# Designing a nanobody against a bacterial DUF1902 protein

The target is a bacterial DUF1902 domain-containing protein: MPNKVEFHIEALWDEQAHVWVATSEDVPGLATEADTQEALMEKLNMMVPELLVLNGVRIGKKTQIEVLSKRKALLPIAP

The starting nanobody, numbered sequentially like the target: QVQLQESGGGLVQAGGSLRLSCAASGTLDRVLLMGWYRQAPGKEREFVATINPRGGTNYADSVKGRFTISRDNAKNTVYLQMNSLKPEDTAVYYCAVIYDRDRVAPGLEVYWGQGTQVTVSS

Predicted structure:
């Protein structure tokens, strides 16, 4: 039986590198990056199941990930 | 490229201890996970323990409390301390190192050692 069905991932925008960087406390060893949110999700869909299995985590058909994305921007304000 | 060499296996009486070592040739700088897996005759390879670069560990329920995974970054070596061994622990033990691929493509790359035999007699 799976003990956990939802895995939380944080995605932070790296202004210098112009990529989204994904890490997770729920998916041990996860560290990856992608140019867009769509590309990041494609990578996570492939990487997360493999990492979980390699960490001995049982996963079932209802397993899902939740990606919380953060990006800060300095607003352009006229003097 | 990473090559892995396991050592430390052997024959031991039930209740005894062994310490497995896995020496890596190559850099461990961008490793996502390192781990130990085992395969008994006629069975599929099964998860034993993993360690991540931040030091977090995971163990199979069957070994929790008896086995300890650790690493020595200076020697590029991962260890498995196996205590209170049982006959059901008899298997070939494999070390593995898991990388994100060397390009921005989805997927993992897993490097396996050749294995070391552990035999626990009753």

All structures and outcomes below are predictions from a structural model, plausible but untested by experiment.

## Mutant 1

With L33P, D100L, G107A and L108F, predicted affinity is lower than for the starting design. The pose shifts. In the binder's CDR1, Pro33 gives up leucine's contact with target Leu51, while in CDR3, Leu100 cannot make aspartate's hydrogen bond to target Thr32. Ala107 and Phe108 both reach the target's helix, but apparently do not compensate.

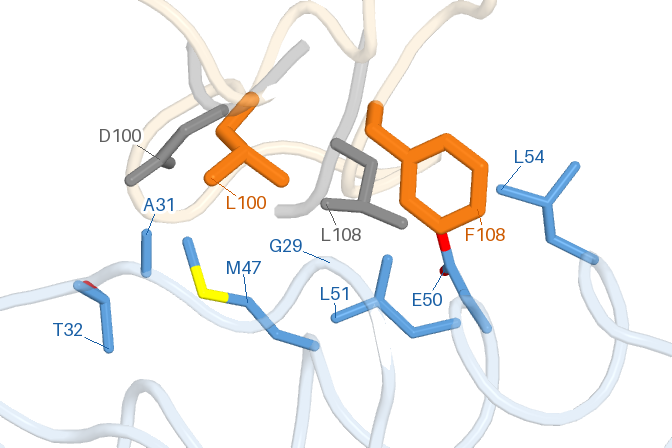
L108F and D100L near target Thr32, Met47, Glu50 and Leu51, with old side chains gray, new ones orange and target residues blue. Throughout, dashed lines are the polar contacts of just the one model drawn; the text follows the consensus of the predictions, so the two can differ.

## Mutant 2

T50H, V104W, G107Y and L108A make a far poorer predicted binder. The model cannot place it reliably, so explanations are tentative. Alanine would remove most of the side chain that binder Leu108 rests against target Met47, Glu50 and Leu51, and the other substitutions all add bulk.

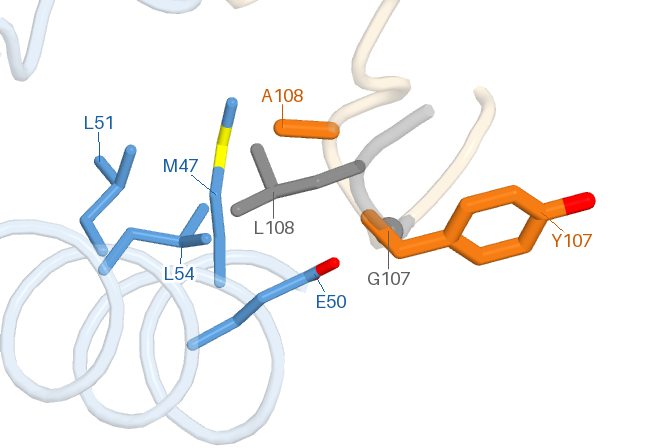
L108A and G107Y beside target Met47, Glu50, Leu51 and Leu54.

## Mutant 3

Predicted affinity is far lower with L33M, N52T, I98V and V104G. No dependable pose emerges. Binder Leu33 and Ile98 normally meet target Leu51 and Leu54, but it is unclear why such mild changes cost so much.

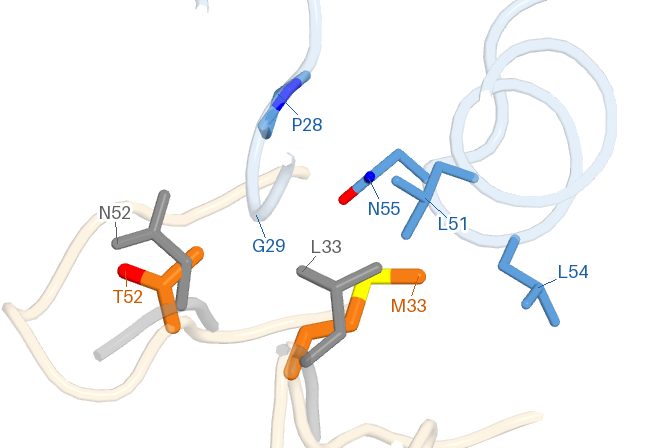
L33M and N52T, laid onto the earlier pose, near target Pro28, Gly29 and Leu51.

## Mutant 4

Combining L32V, N52R, R54K and D100Q gives a poorer predicted binder. Binder Gln100 preserves aspartate's contacts, and Arg52 reaches target Pro28 and Gly29. However, CDR1's Leu32 lies against target Ala31 and Leu51, and the shorter valine only grazes the surface, a possible source of the loss.

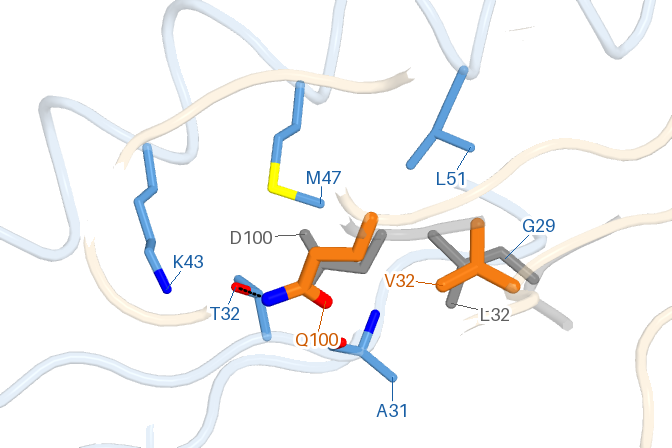
D100Q and L32V near target Ala31, Thr32, Met47 and Leu51.

## Mutant 5

I98V, P106L and L108I, all in CDR3, raise predicted affinity. Contact partners are unchanged: binder Val98 meets target Leu54, Leu106 meets Lys43 and Met46, and Ile108 meets Met47, Glu50 and Leu51. These nonpolar side chains may simply fit the helix more closely. This becomes the best design so far.

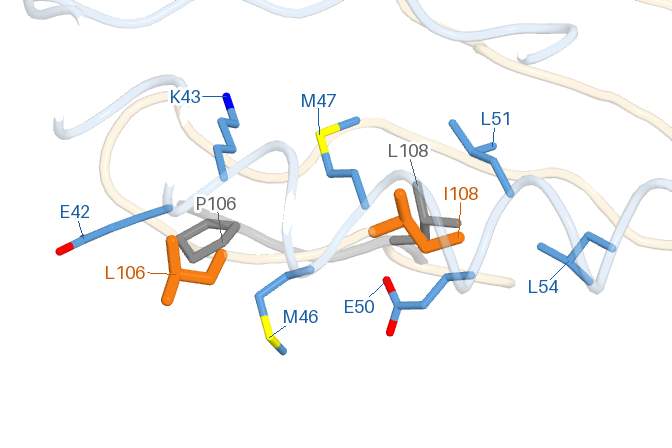
L108I and P106L along target Lys43, Met46, Met47, Glu50 and Leu51.

## Mutant 6

The mutant carrying R30S, N52R and N58R is a much poorer predicted binder. Its placement is uncertain. In CDR2, Asn58 hydrogen-bonds to the backbone of target Asn55, and a long arginine may not suit that spot.

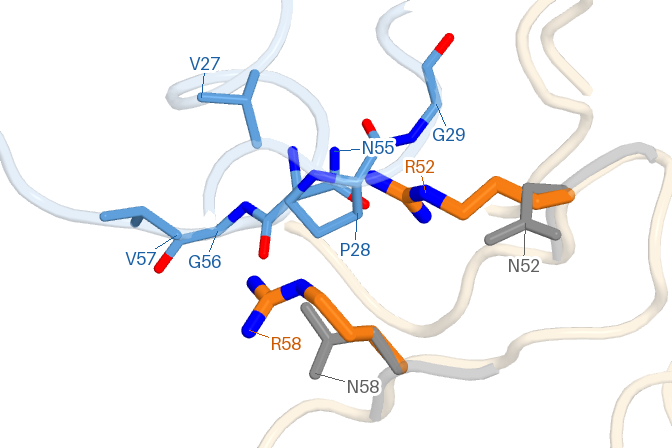
N52R and N58R, overlaid on the earlier pose, near target Pro28, Gly29 and Asn55.

## Mutant 7

V98S, D100T and I108T lower predicted affinity. Binder Ser98 loosens its hold on target Leu54, and Thr108 gains a hydrogen bond to target Glu50 but leaves Leu51. Small polar groups probably cover these leucines poorly. Binder Thr100 also loses aspartate's bonds to target Thr32 and Lys43.

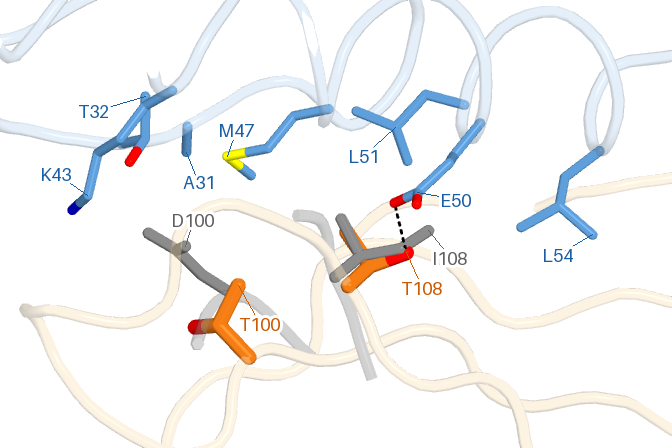
I108T and D100T near target Thr32, Lys43, Met47, Glu50 and Leu51.

## Mutant 8

N52T, D100A, D102G and V104R yield a better predicted binder, which becomes the best design so far. In CDR2, Thr52 settles against target Pro28. Binder Ala100 gives up the hydrogen bond to target Thr32 and the salt bridge to Lys43, so neither is essential. Gly102 only brushes the target, and Arg104 has no lasting contact. Removing acidic residues and adding an arginine may suit this acidic target.

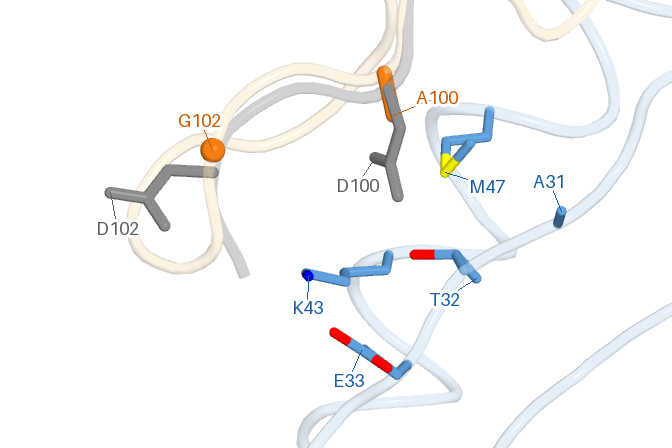
D100A and D102G near target Thr32, Glu33, Lys43 and Met47.

## Mutant 9

With L32Q, N58H, G102P and L106E, predicted affinity is far lower. Binder Gln32 and His58 make hydrogen bonds to the target's backbone, but Glu106 loses leucine's snug contact with target Glu42, Lys43 and Met46. A negative charge beside a glutamate and a methionine is a likely liability.

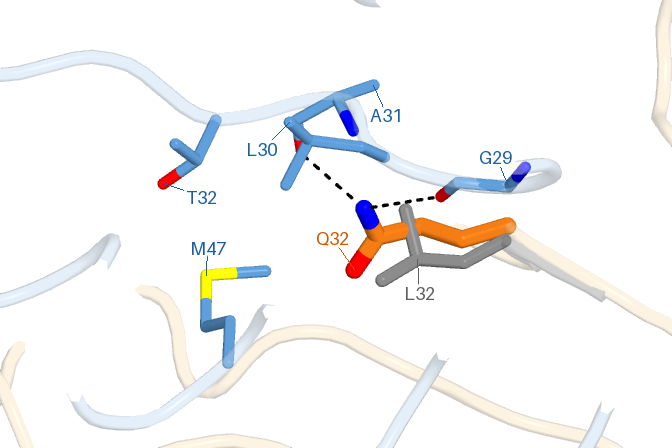
L32Q beside target Gly29, Leu30 and Ala31.

## Mutant 10

R30N, Y99L and G102P leave predicted affinity about the same. Of these binder positions, only 102 touches the target, and only lightly, so little is lost. The substitutions are not kept.

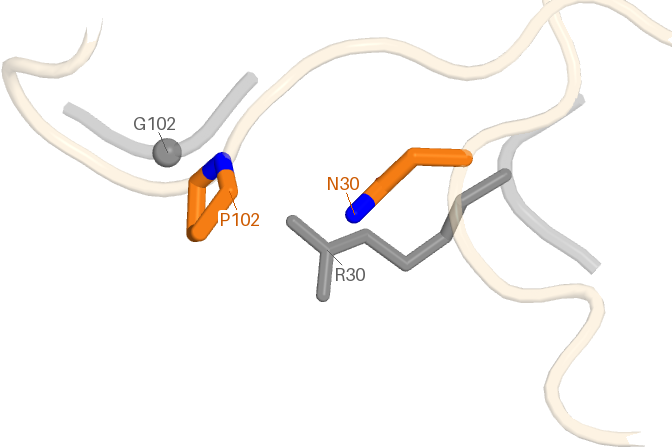
G102P and R30N, with no target residue close enough to draw.

## Mutant 11

Predicted affinity is higher with L33I, Y99K, A105E and E109R, and this is now the best design so far. Binder Ile33 moves from target Asn55 onto Leu51 and Leu54, a more natural setting for a hydrocarbon side chain. The other new residues make little or no contact, though they add net positive charge. Elsewhere, binder Arg30 forms a salt bridge with target Glu33 and Leu32 reaches target Leu51, while Ile108 loses its backbone hydrogen bond to target Glu50.

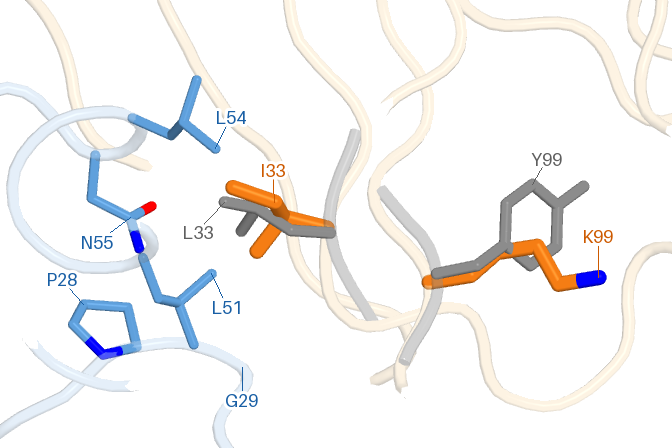
L33I and Y99K near target Leu51, Leu54 and Asn55.

## Mutant 12

R104P, L106I, I108N and V110F produce a far poorer predicted binder. The model finds no convincing pose. In the best design so far, Arg104 pairs with target Asp35, which proline cannot do, and Asn108 would put a polar group against target Met47.

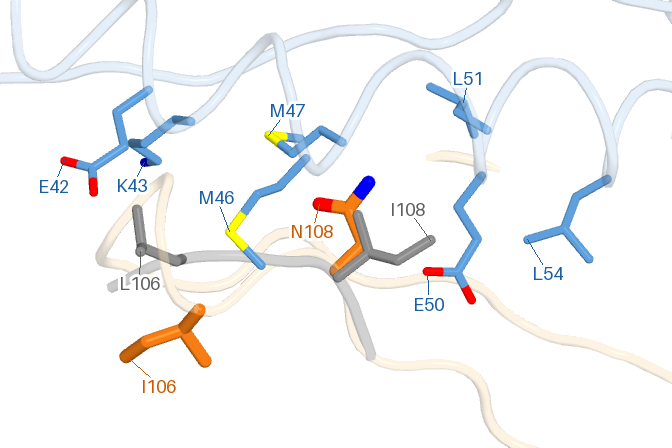
I108N and L106I, superimposed on the earlier pose, along target Lys43, Met46, Met47 and Glu50.

## Mutant 13

After L32S, R101G, R104H and L106I, predicted affinity is much lower. Binder Ser32 trades target Ala31 and Leu51 for a hydrogen bond to Gly29's backbone. His104, shorter than arginine and mostly neutral, loses the salt bridge to target Asp35, and Ile106 drops target Lys43. The pairing of binder Arg30 with target Glu33 also disappears.

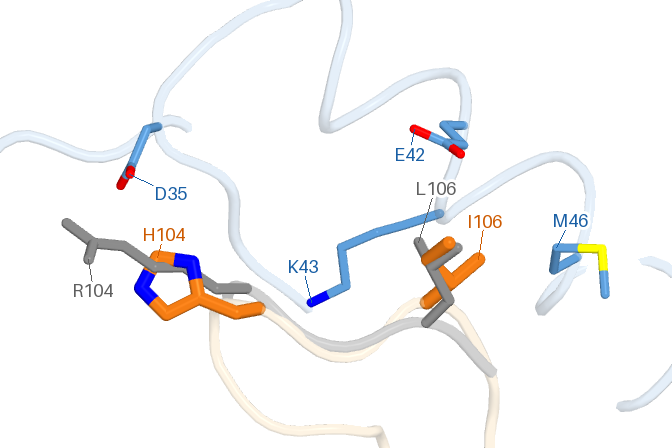
L106I and R104H near target Asp35, Glu42, Lys43 and Met46.

## Mutant 14

N58W, R103T, L106R and V110H make a much poorer predicted binder. No pose is trustworthy. Binder Arg103 lies across Val19 and Glu33 on the target's strands and pairs with Asp35, and threonine has neither the reach nor the charge for this. Binder Arg106 would also bring a positive charge near target Lys43.

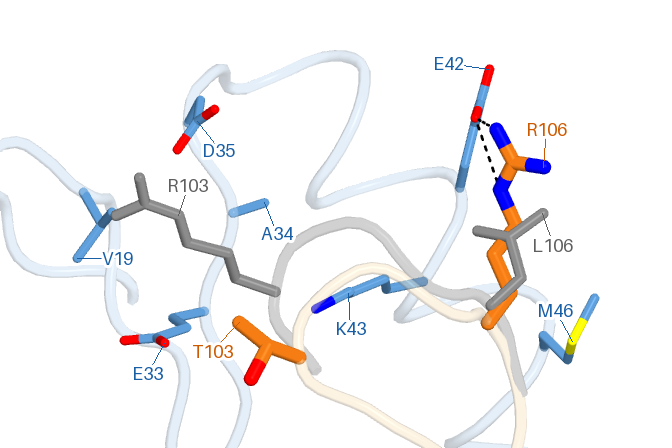
R103T and L106R near target Val19, Glu33, Asp35, Lys43 and Met46.

## Mutant 15

Predicted affinity is essentially unchanged by I33L, G102P and I108V. Binder Leu33 returns to target Asn55, and Pro102 loses glycine's backbone hydrogen bond to target Lys43. Meanwhile, binder Val108 picks up target Leu51 and a backbone hydrogen bond to Glu50. Gains and losses may cancel, and the best design so far stands.

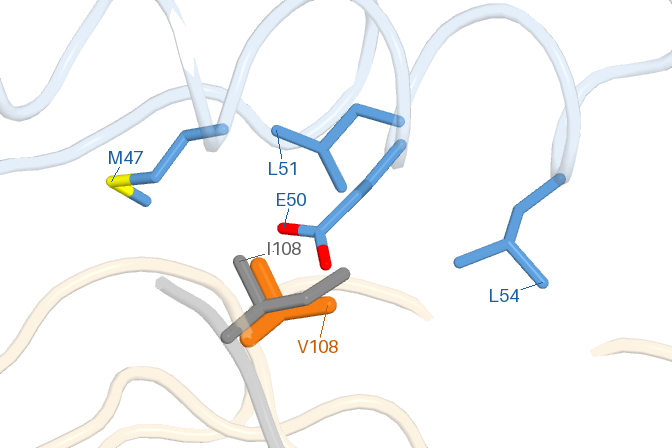
I108V against target Met47, Glu50 and Leu51.

## Mutant 16

L32F, R101G, G102N and R103L give a poorer predicted binder. Binder Phe32 keeps target Leu51 and reaches Met47, but CDR3 positions 101 to 103 lose their contacts. Neither binder Leu103 nor the unchanged Arg104 pairs with target Asp35, which plausibly outweighs anything the aromatic ring adds.

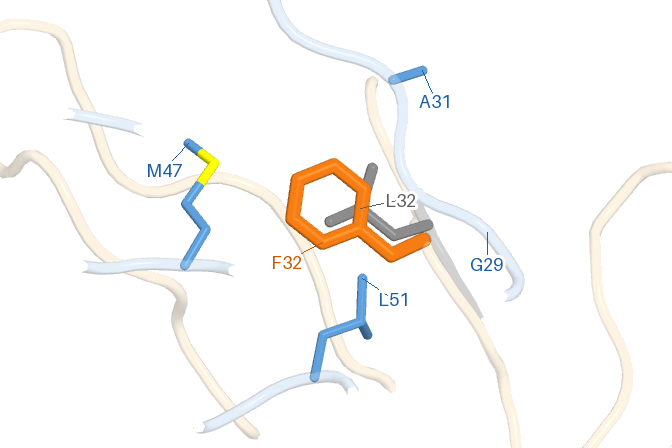
L32F among target Gly29, Ala31, Met47 and Leu51.

## Mutant 17

With L32H, R104N, E105D and G107S, predicted affinity is far lower. Binder His32 still meets target Leu51, but its neighbor Ile33 no longer does. Neutral Asn104 loses the salt bridge to target Asp35, again suggesting that an arginine helps here. Binder positions 105 and 107 stay peripheral.

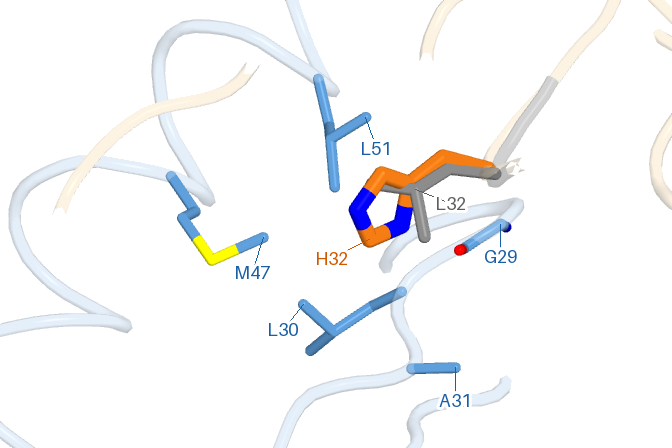
L32H beside target Gly29, Met47 and Leu51.

## Mutant 18

T50F, A100G, R103F and V110I result in a far poorer predicted binder. Binder Phe50 meets target Pro28 and Asn55 but cannot make threonine's hydrogen bond to Asn55. Phe103 spreads over the target's strands without arginine's salt bridge to Asp35. Binder Ile33 also leaves target Leu51 and Leu54, and Arg30 leaves target Glu33. The new aromatic contacts seem a poor exchange.

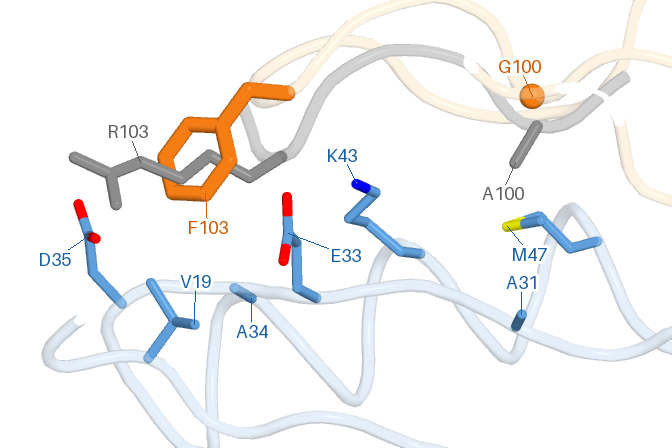
R103F and A100G near target Val19, Glu33, Asp35 and Met47.

## The final design

Mutant 11 is the best overall, a far better predicted binder than the start, with a confidently modelled interface. It carries L33I, N52T, I98V, Y99K, D100A, D102G, V104R, A105E, P106L, L108I and E109R.

Its sequence is: QVQLQESGGGLVQAGGSLRLSCAASGTLDRVLIMGWYRQAPGKEREFVATITPRGGTNYADSVKGRFTISRDNAKNTVYLQMNSLKPEDTAVYYCAVVKARGRRELGIRVYWGQGTQVTVSS

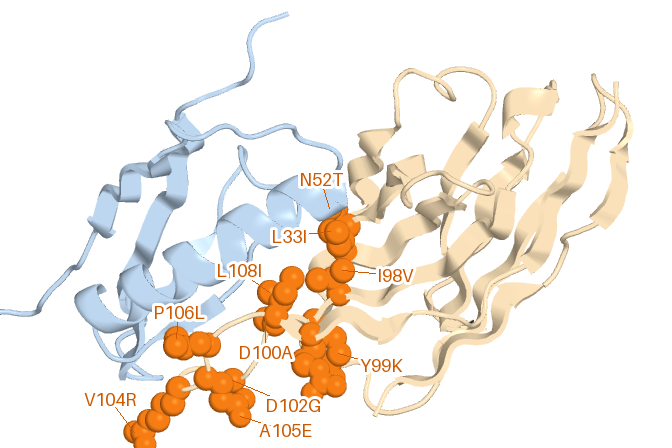
The final complex, with the target pale blue, the binder pale orange and side chains that differ from the start as orange spheres.

## What this target wants

Substitutions came in groups, so each position's role is inferred. The predictions favor nonpolar side chains along the target's helix: binder Leu32, Ile33 and Val98 around target Leu51 and Leu54, Leu106 by Lys43 and Met46, and isoleucine or valine at 108 against Met47 and Glu50. Binder Tyr37, Phe47 and Thr50 hold the helix's end around target Leu54 and Asn55, while Thr52 meets the loop at Pro28 and Gly29.

They also favor arginines facing the target's acidic patch, with binder Arg30 at Glu33 and Arg103 and Arg104 at Asp35. Binder position 100 works as a small alanine, and 102 tolerates glycine or proline.

The predictions argue against polar residues at binder positions 32, 98, 106 and 108, bulky rings at 50, and removing the arginines at 103 and 104. Mutants that trade nonpolar contact for extra hydrogen bonds repeatedly have lower predicted affinity.